This site posed a problem of mixed chemistry: a binder had to accommodate closely spaced carboxylates while covering the hydrophobic side chains between them. The target was an acyl carrier protein from unclassified Elusimicrobiota, and the binder was a nanobody. No binding was measured; all structures and effects here came from computational prediction.

Target sequence: MTREEIVEEVNKILAEQFELDPAGLKEPGTKLQEELGLDSLDAVDIVVTMEKKFGCRIQEAEAREIRTLNQLYDCINKLKNP

Starting nanobody: QVQLQESGGGLVQPGGSLRLSCAASGSIFNITLMGWYRQTPGNQRELVATIRRNGFIRYADSLKGRFTISRENAENTVYLQMNSLKPEDTAIYYCKYRILSPGVGSYHYWGQGTQVTVSS

Predicted structure:
Amino acid sequence: MTREEIVEEVNKILAEQFELDPAGLKEPGTKLQEELGLDSLDAVDIVVTMEKKFGCRIQEAEAREIRTLNQLYDCINKLKNP
Amino acid sequence: QVQLQESGGGLVQPGGSLRLSCAASGSIFNITLMGWYRQTPGNQRELVATIRRNGFIRYADSLKGRFTISRENAENTVYLQMNSLKPEDTAIYYCKYRILSPGVGSYHYWGQGTQVTVSS
Repeated sequence: MTREEIVEEVNKILAEQFELDPAGLKEPGTKLQEELGLDSLDAVDIVVTMEKKFGCRIQEAEAREIRTLNQLYDCINKLKNP
Repeated sequence: QVQLQESGGGLVQPGGSLRLSCAASGSIFNITLMGWYRQTPGNQRELVATIRRNGFIRYADSLKGRFTISRENAENTVYLQMNSLKPEDTAIYYCKYRILSPGVGSYHYWGQGTQVTVSS
């Protein structure tokens, strides 16, 4: 998958399954907790949802480093395109 | 298993107010989001408002300022205060809870719906 395809699929999931406003997903630097209101339970839920969607495994150490949209995209891109 | 039940719907005149409530029963754990949607015949359900576990609130743009979402965590209850009601607000209103099961993922629970009718 290209990175652009990953961004599009991730944003679709966040908007549709996590009830986020698509307008708030335009800036890659957007902070998941502070700007989108996603807390520690949402973080667990996002990781599980992305693992199922992309057929990958996100290690706990990697998940802890995900603070922005761009870091989420980078994590999935690295796992899909090793 | 989680069951949701809405109440507070009914018939109201334009300019009136209603307060909807939604109570959850069953095995309630890790509620990450509570919300309200509405649906008219022949259309998809549309978002009205959501409130996250940490209090982050989202409203549909067209409803800003007239509707207020709130919650009571001790009773797993979410409310929608609807003021200045218009005929266009006539719909079936559904509550929705998003519940995380660790290791499995999230589940989406919907209520049965409550009719709101705004008419002279």

Numbering runs sequentially along each chain, without an antibody scheme. Each round was compared with the reference, meaning the best design up to that point.

## Round 1: position 106

S106E replaced a CDR3 serine that hydrogen-bonded to the target's Asp45. The variant ranked worse. Glu106 only grazed the target, and the backbone hydrogen bond from the binder's Val104 to target Lys52 disappeared. A longer, negatively charged side chain probably made a poor neighbour for Asp45.

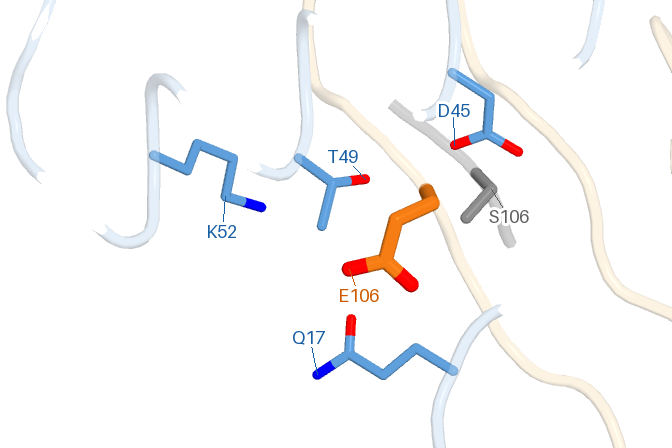
S106E near target Gln17, Asp45, Thr49 and Lys52, with the old side chain gray, the new one orange and target residues blue. Throughout, dashed lines are the polar contacts of just the one model drawn; the text follows the consensus of the predictions, so the two can differ.

## Round 2: position 108

H108N changed a CDR3 histidine that only brushed the target's Gln17. This replacement was expected to enhance affinity and became the reference. Asn108 made no consistent target contact. Elsewhere, binder Tyr37 gained packing against target Glu19, while binder Arg58 lost a hydrogen bond to the backbone of target Leu20. These shifts did not clearly explain the gain.

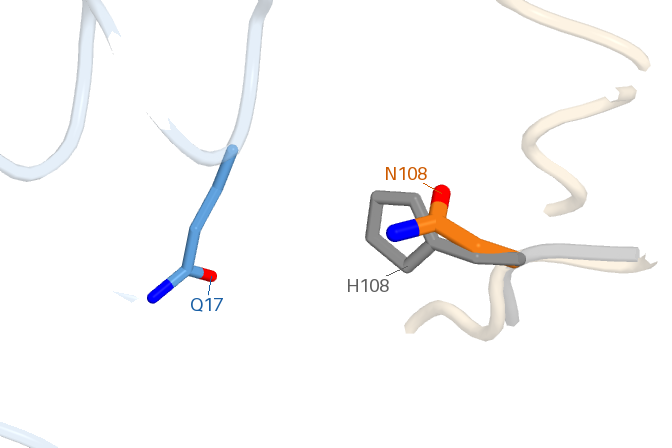
H108N beside target Gln17.

## Round 3: positions 52 and 54

R52Y/N54I altered CDR2, where Arg52 formed a salt bridge with target Asp42 and hydrogen-bonded to the backbone of target Phe18. The binder's Asn54 bonded to the backbone of target Gly37. The pair was predicted to impair binding severely, and no reliable complex emerged. Losing both the charge and the polar contacts was a plausible cause, though the two effects could not be separated.

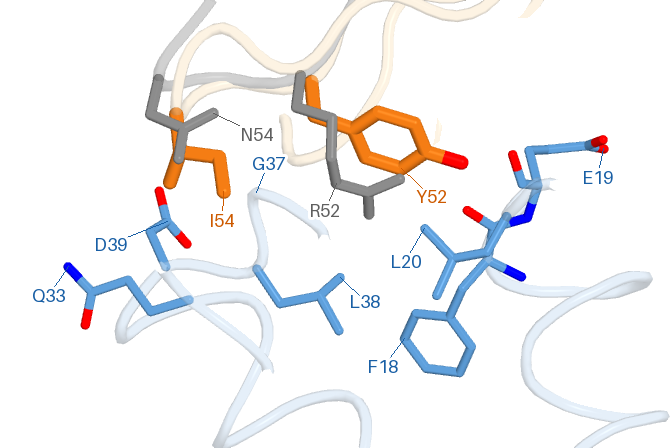
R52Y/N54I laid onto the earlier design's pose, near target Phe18, Gly37 and Asp39.

## Round 4: position 56

F56Y added a hydroxyl to the CDR2 ring resting against the target's Leu36 and Gly37. The ranking was essentially unchanged, so the reference stayed. Tyr56 covered the same residues, suggesting that the ring did the work and the hydroxyl added little.

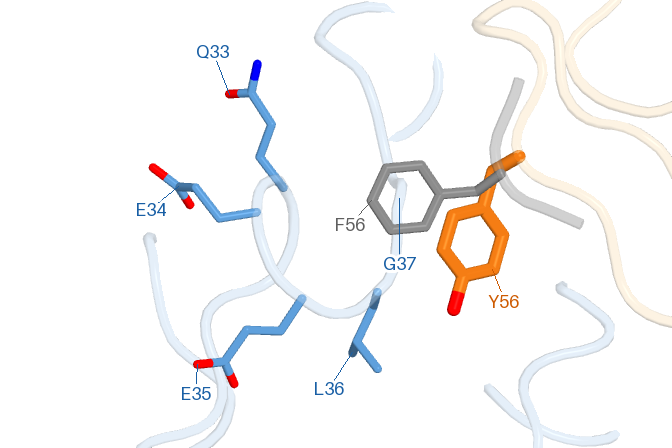
F56Y beside target Glu35, Leu36 and Gly37.

## Round 5: positions 52 and 53

R52F/R53L removed neighbouring CDR2 arginines. Arg52 engaged the target's Asp42 and Phe18 backbone, while Arg53 paired with target Asp39 and lay against Leu41. Predicted affinity fell sharply, and the variant could not be placed with confidence. Hydrophobic side chains probably left those aspartates without partners, but neither replacement could be blamed individually here.

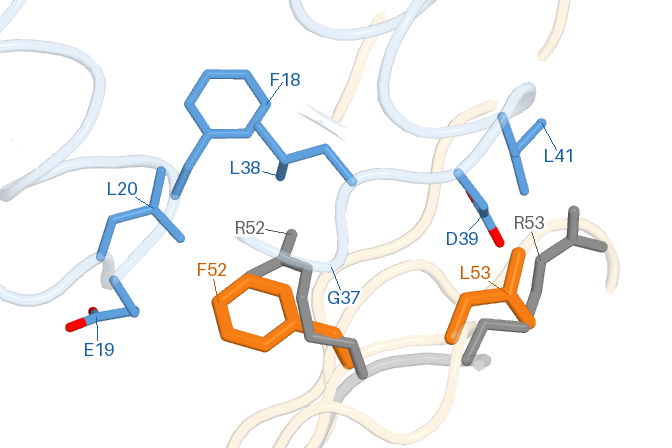
R52F/R53L superimposed on the earlier design's pose, near target Phe18, Asp39 and Leu41.

## Round 6: positions 96 and 100

In CDR3, K96V/L100M replaced a lysine salt-bridged to target Glu19 and a leucine nestled against target Leu41, Val44 and Asp45. This design ranked far worse. Met100 kept the leucine's contacts, whereas Val96 had no lasting contact with the target. The missing salt bridge was therefore the likelier cause, although neither replacement was tested alone.

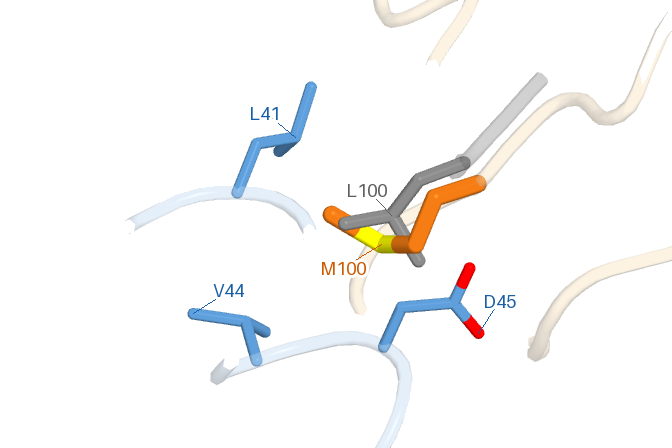
L100M against target Leu41, Val44 and Asp45.

## Round 7: position 106

S106Y put an aromatic ring in place of the serine bonded to target Asp45. The replacement was expected to reduce affinity. Tyr106 hydrogen-bonded to target Gln17 and leaned on Thr49, but these contacts apparently did not make up for the lost bond to Asp45.

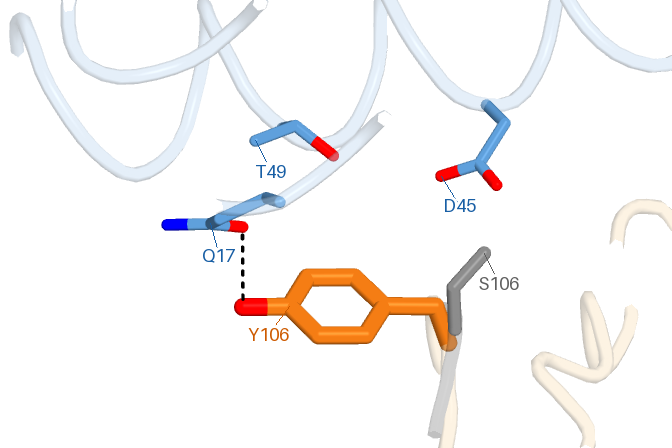
S106Y among target Gln17, Asp45 and Thr49.

## Round 8: position 52

R52L changed only the CDR2 arginine that held the target's Asp42 and Phe18 backbone. Binding was predicted to suffer badly, with no dependable binding orientation. Leucine could supply neither a charge nor a side-chain hydrogen bond. Replacing Arg52 was thus damaging by itself, which may explain much of rounds 3 and 5.

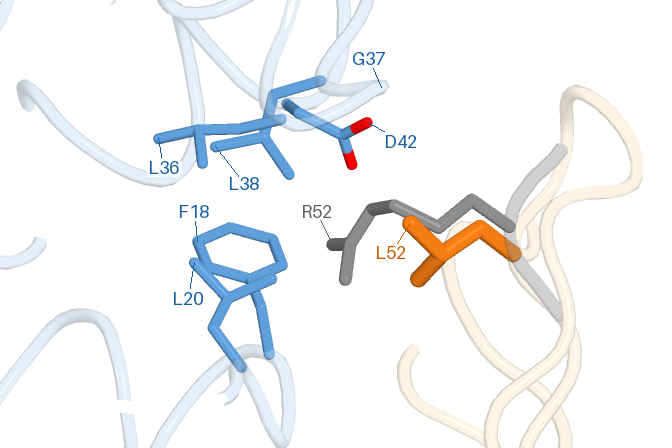
R52L near target Phe18, Leu38 and Asp42.

## Round 9: position 54

N54D swapped the CDR2 amide bonded to the backbone of target Gly37 for a carboxylate of similar size. The variant ranked much worse, and its placement was uncertain. Aspartate probably failed because it could not donate a hydrogen bond and brought negative charge close to target Asp39.

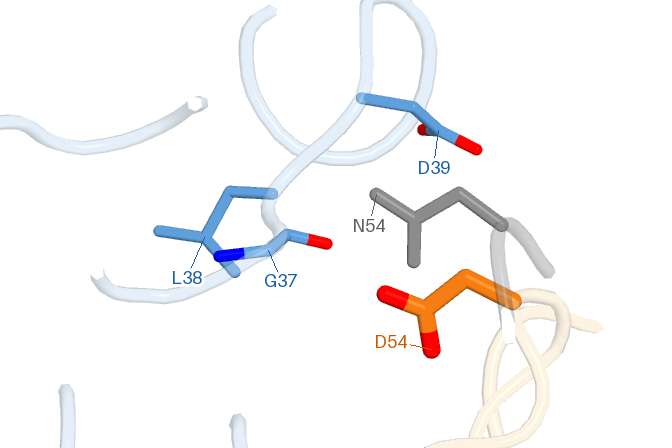
N54D near target Gly37, Leu38 and Asp39.

## Round 10: positions 102 and 107

P102F/Y107V changed two CDR3 residues, neither of which steadily touched the target. Together they were predicted to improve binding, and both entered the reference. Phe102 settled against target Leu41 and Val44, while Val107 remained out of contact. Binder Arg58 gained packing with target Leu20, and binder Asn30 lost its contact with Leu41. Covering the hydrophobic patch may have helped, but an effect of either replacement on loop shape was also possible.

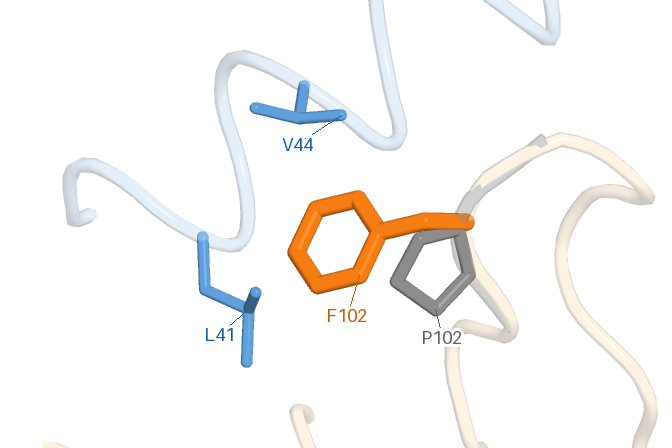
P102F beside target Leu41 and Val44.

## Round 11: position 56

F56I replaced the CDR2 ring, which now stretched across target Glu34, Glu35, Leu36 and Gly37. It ranked worse than the reference. Ile56 reached only Gly37, and contacts shifted elsewhere, including a new hydrogen bond from binder Thr32 to target Asp45. Since tyrosine had been tolerated, this surface seemed to prefer a broad, flat ring to a branched side chain.

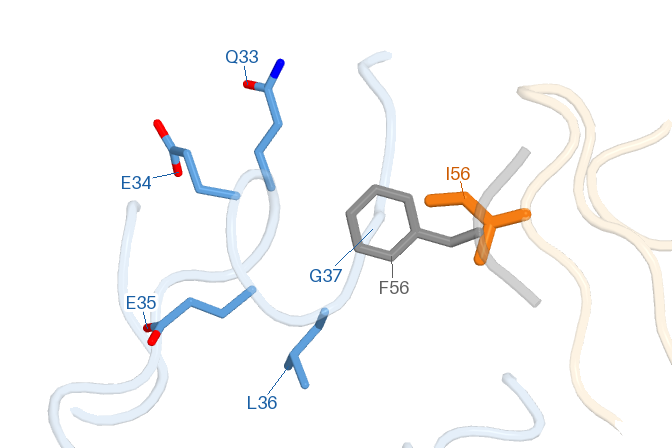
F56I beside target Glu34, Glu35, Leu36 and Gly37.

## Round 12: position 106

S106Y was tried on the updated reference, where the serine still bonded to target Asp45. This time a large drop in affinity was expected. Tyr106 packed against and hydrogen-bonded to target Gln17, again giving up Asp45. All the trials here suggested that a short hydroxyl side chain fitted best, though the contacts did not clearly explain the heavier penalty.

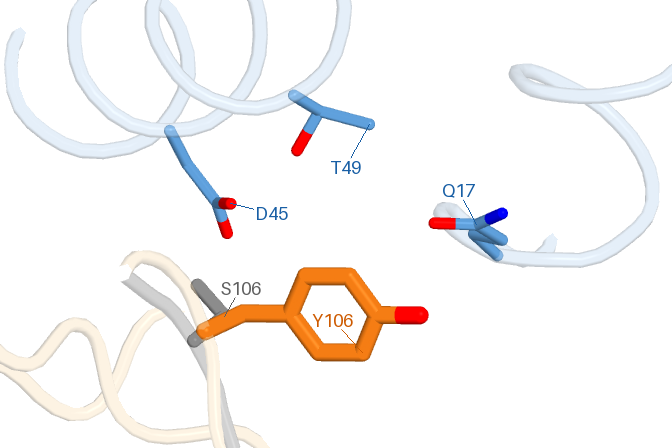
S106Y with target Gln17, Asp45 and Thr49.

## Round 13: position 105

G105A added a methyl group to a CDR3 glycine that skimmed target Val48 and Lys52. The change was predicted to impair binding. Ala105 made similarly faint contact, while binder Val104 lost its backbone hydrogen bond to Lys52. The side chain may have nudged the loop without offering anything in return.

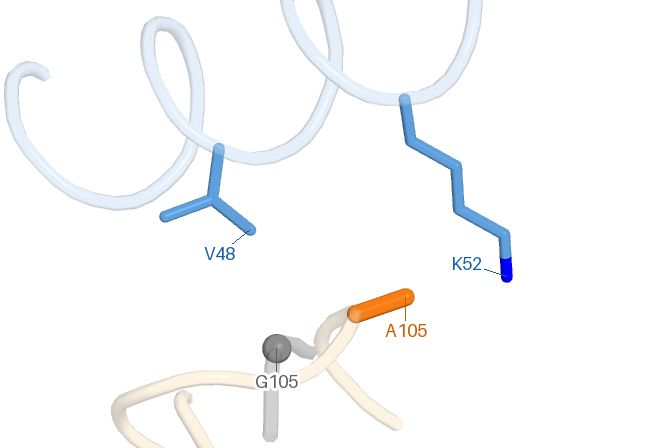
G105A near target Val48 and Lys52.

## Round 14: position 52

R52S shortened the CDR2 arginine, which now lay against target Gly37 and Leu38 besides bonding to Asp42 and the Phe18 backbone. The design ranked far below the reference and yielded no trustworthy arrangement. Small and polar fared as poorly as hydrophobic, so the position probably needed arginine's reach and positive charge.

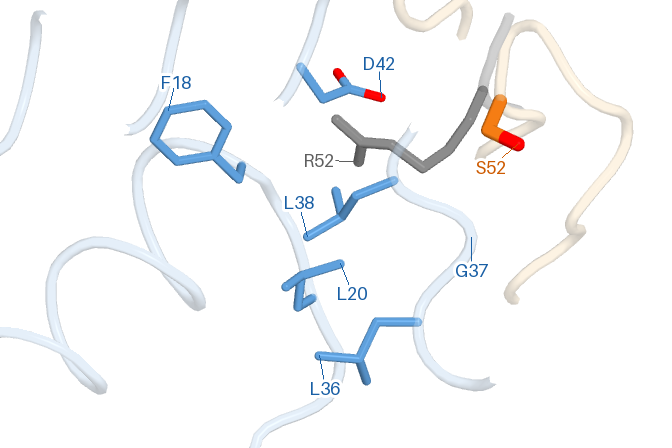
R52S near target Phe18, Gly37, Leu38 and Asp42.

## Round 15: position 54

N54S shortened the CDR2 asparagine that touched target Gly37 and hydrogen-bonded to its backbone. Affinity was expected to rise, making this the new reference. Ser54 kept the hydrogen bond without the packing, and binder Asn30 regained contact with target Leu41. Unlike aspartate or isoleucine, serine offered a neutral donor, and its smaller size may have eased the fit.

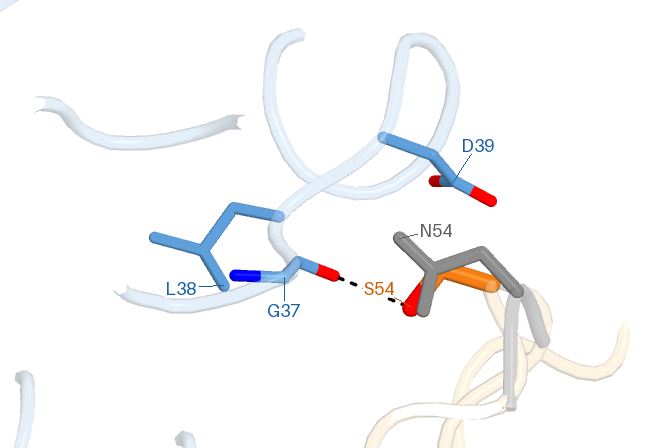
N54S beside target Gly37, Leu38 and Asp39.

## Round 16: position 105

G105S gave a hydroxyl side chain to the glycine lying lightly against target Val48 and Lys52. Predicted binding stayed about the same, and glycine was retained. Ser105 hydrogen-bonded to Lys52, while the bond from binder Val104 was lost, as with alanine. The new bond plausibly offset the old one, which alanine's methyl could not do.

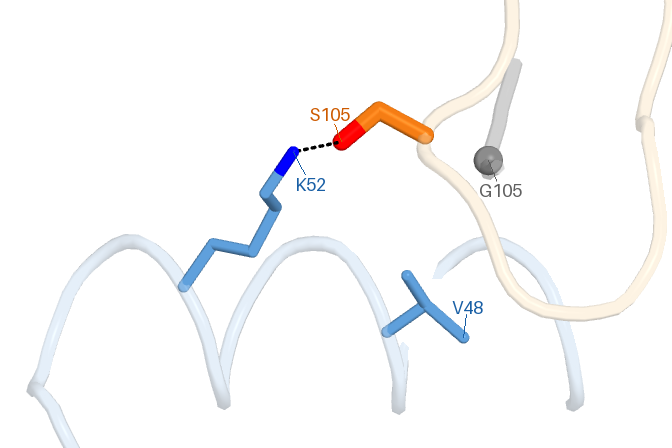
G105S near target Val48 and Lys52.

## Round 17: positions 98 and 104

R98Y/V104Q altered two CDR3 contacts. Arg98 paired with target Asp45, bonded to the Gln17 backbone and rested on Phe18, while Val104 used its backbone to bond to target Lys52. The combination ranked worse. Gln104 preserved that bond, but Tyr98 instead packed against and hydrogen-bonded to target Glu19. Giving up the salt bridge was the likelier cost, though the replacements were not separated.

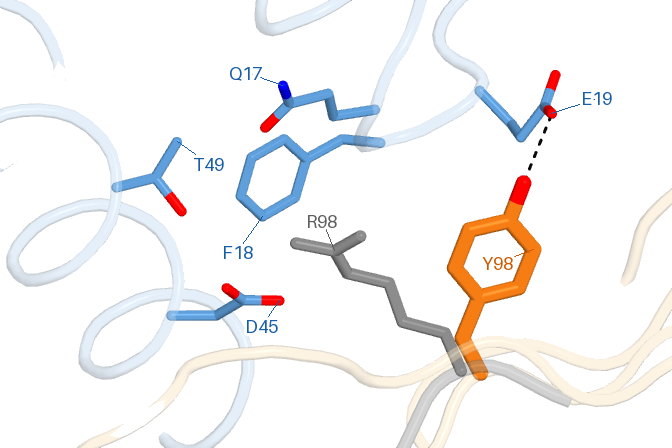
R98Y near target Gln17, Phe18, Glu19 and Asp45.

## The resulting design

The best design came from round 15 and carried N54S/P102F/Y107V/H108N. It ranked far better than the start, with a confidently predicted interface. Phe102 was not among its final contacts, which left the reason for the round 10 gain uncertain.

Final nanobody: QVQLQESGGGLVQPGGSLRLSCAASGSIFNITLMGWYRQTPGNQRELVATIRRSGFIRYADSLKGRFTISRENAENTVYLQMNSLKPEDTAIYYCKYRILSFGVGSVNYWGQGTQVTVSS

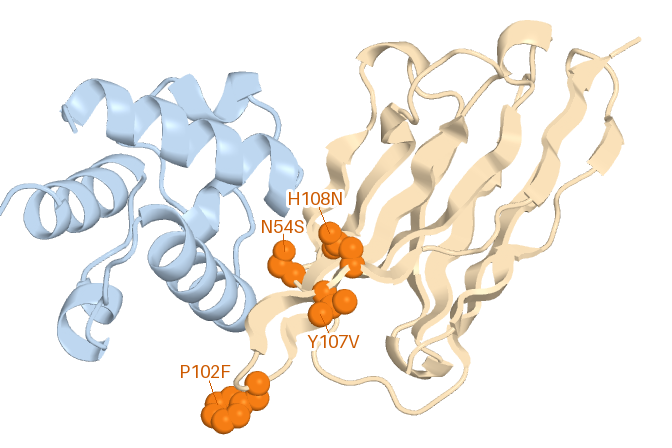
The whole final complex, with the target pale blue, the binder pale orange and side chains differing from the start as orange spheres.

Above all, the predictions favored positive side chains facing the target's carboxylates. The clearest case was binder Arg52, paired with Asp42. Binder Arg53, Lys96 and Arg98 paired with Asp39, Glu19 and Asp45 respectively, although they were only replaced in combinations.

Around these, the predictions favored small, neutral hydrogen-bond donors at binder positions 54 and 106, facing the target's Gly37 backbone and Asp45. They also favored an aromatic ring at binder position 56, over target Leu36 and Gly37, and glycine or serine at 105. The binder's Leu100 supplied hydrophobic cover for target Leu41 and Val44. The changes to avoid were stripping away the positive charges, placing acids at 54 or 106, trading the ring at 56 for isoleucine, and introducing bulk at 106.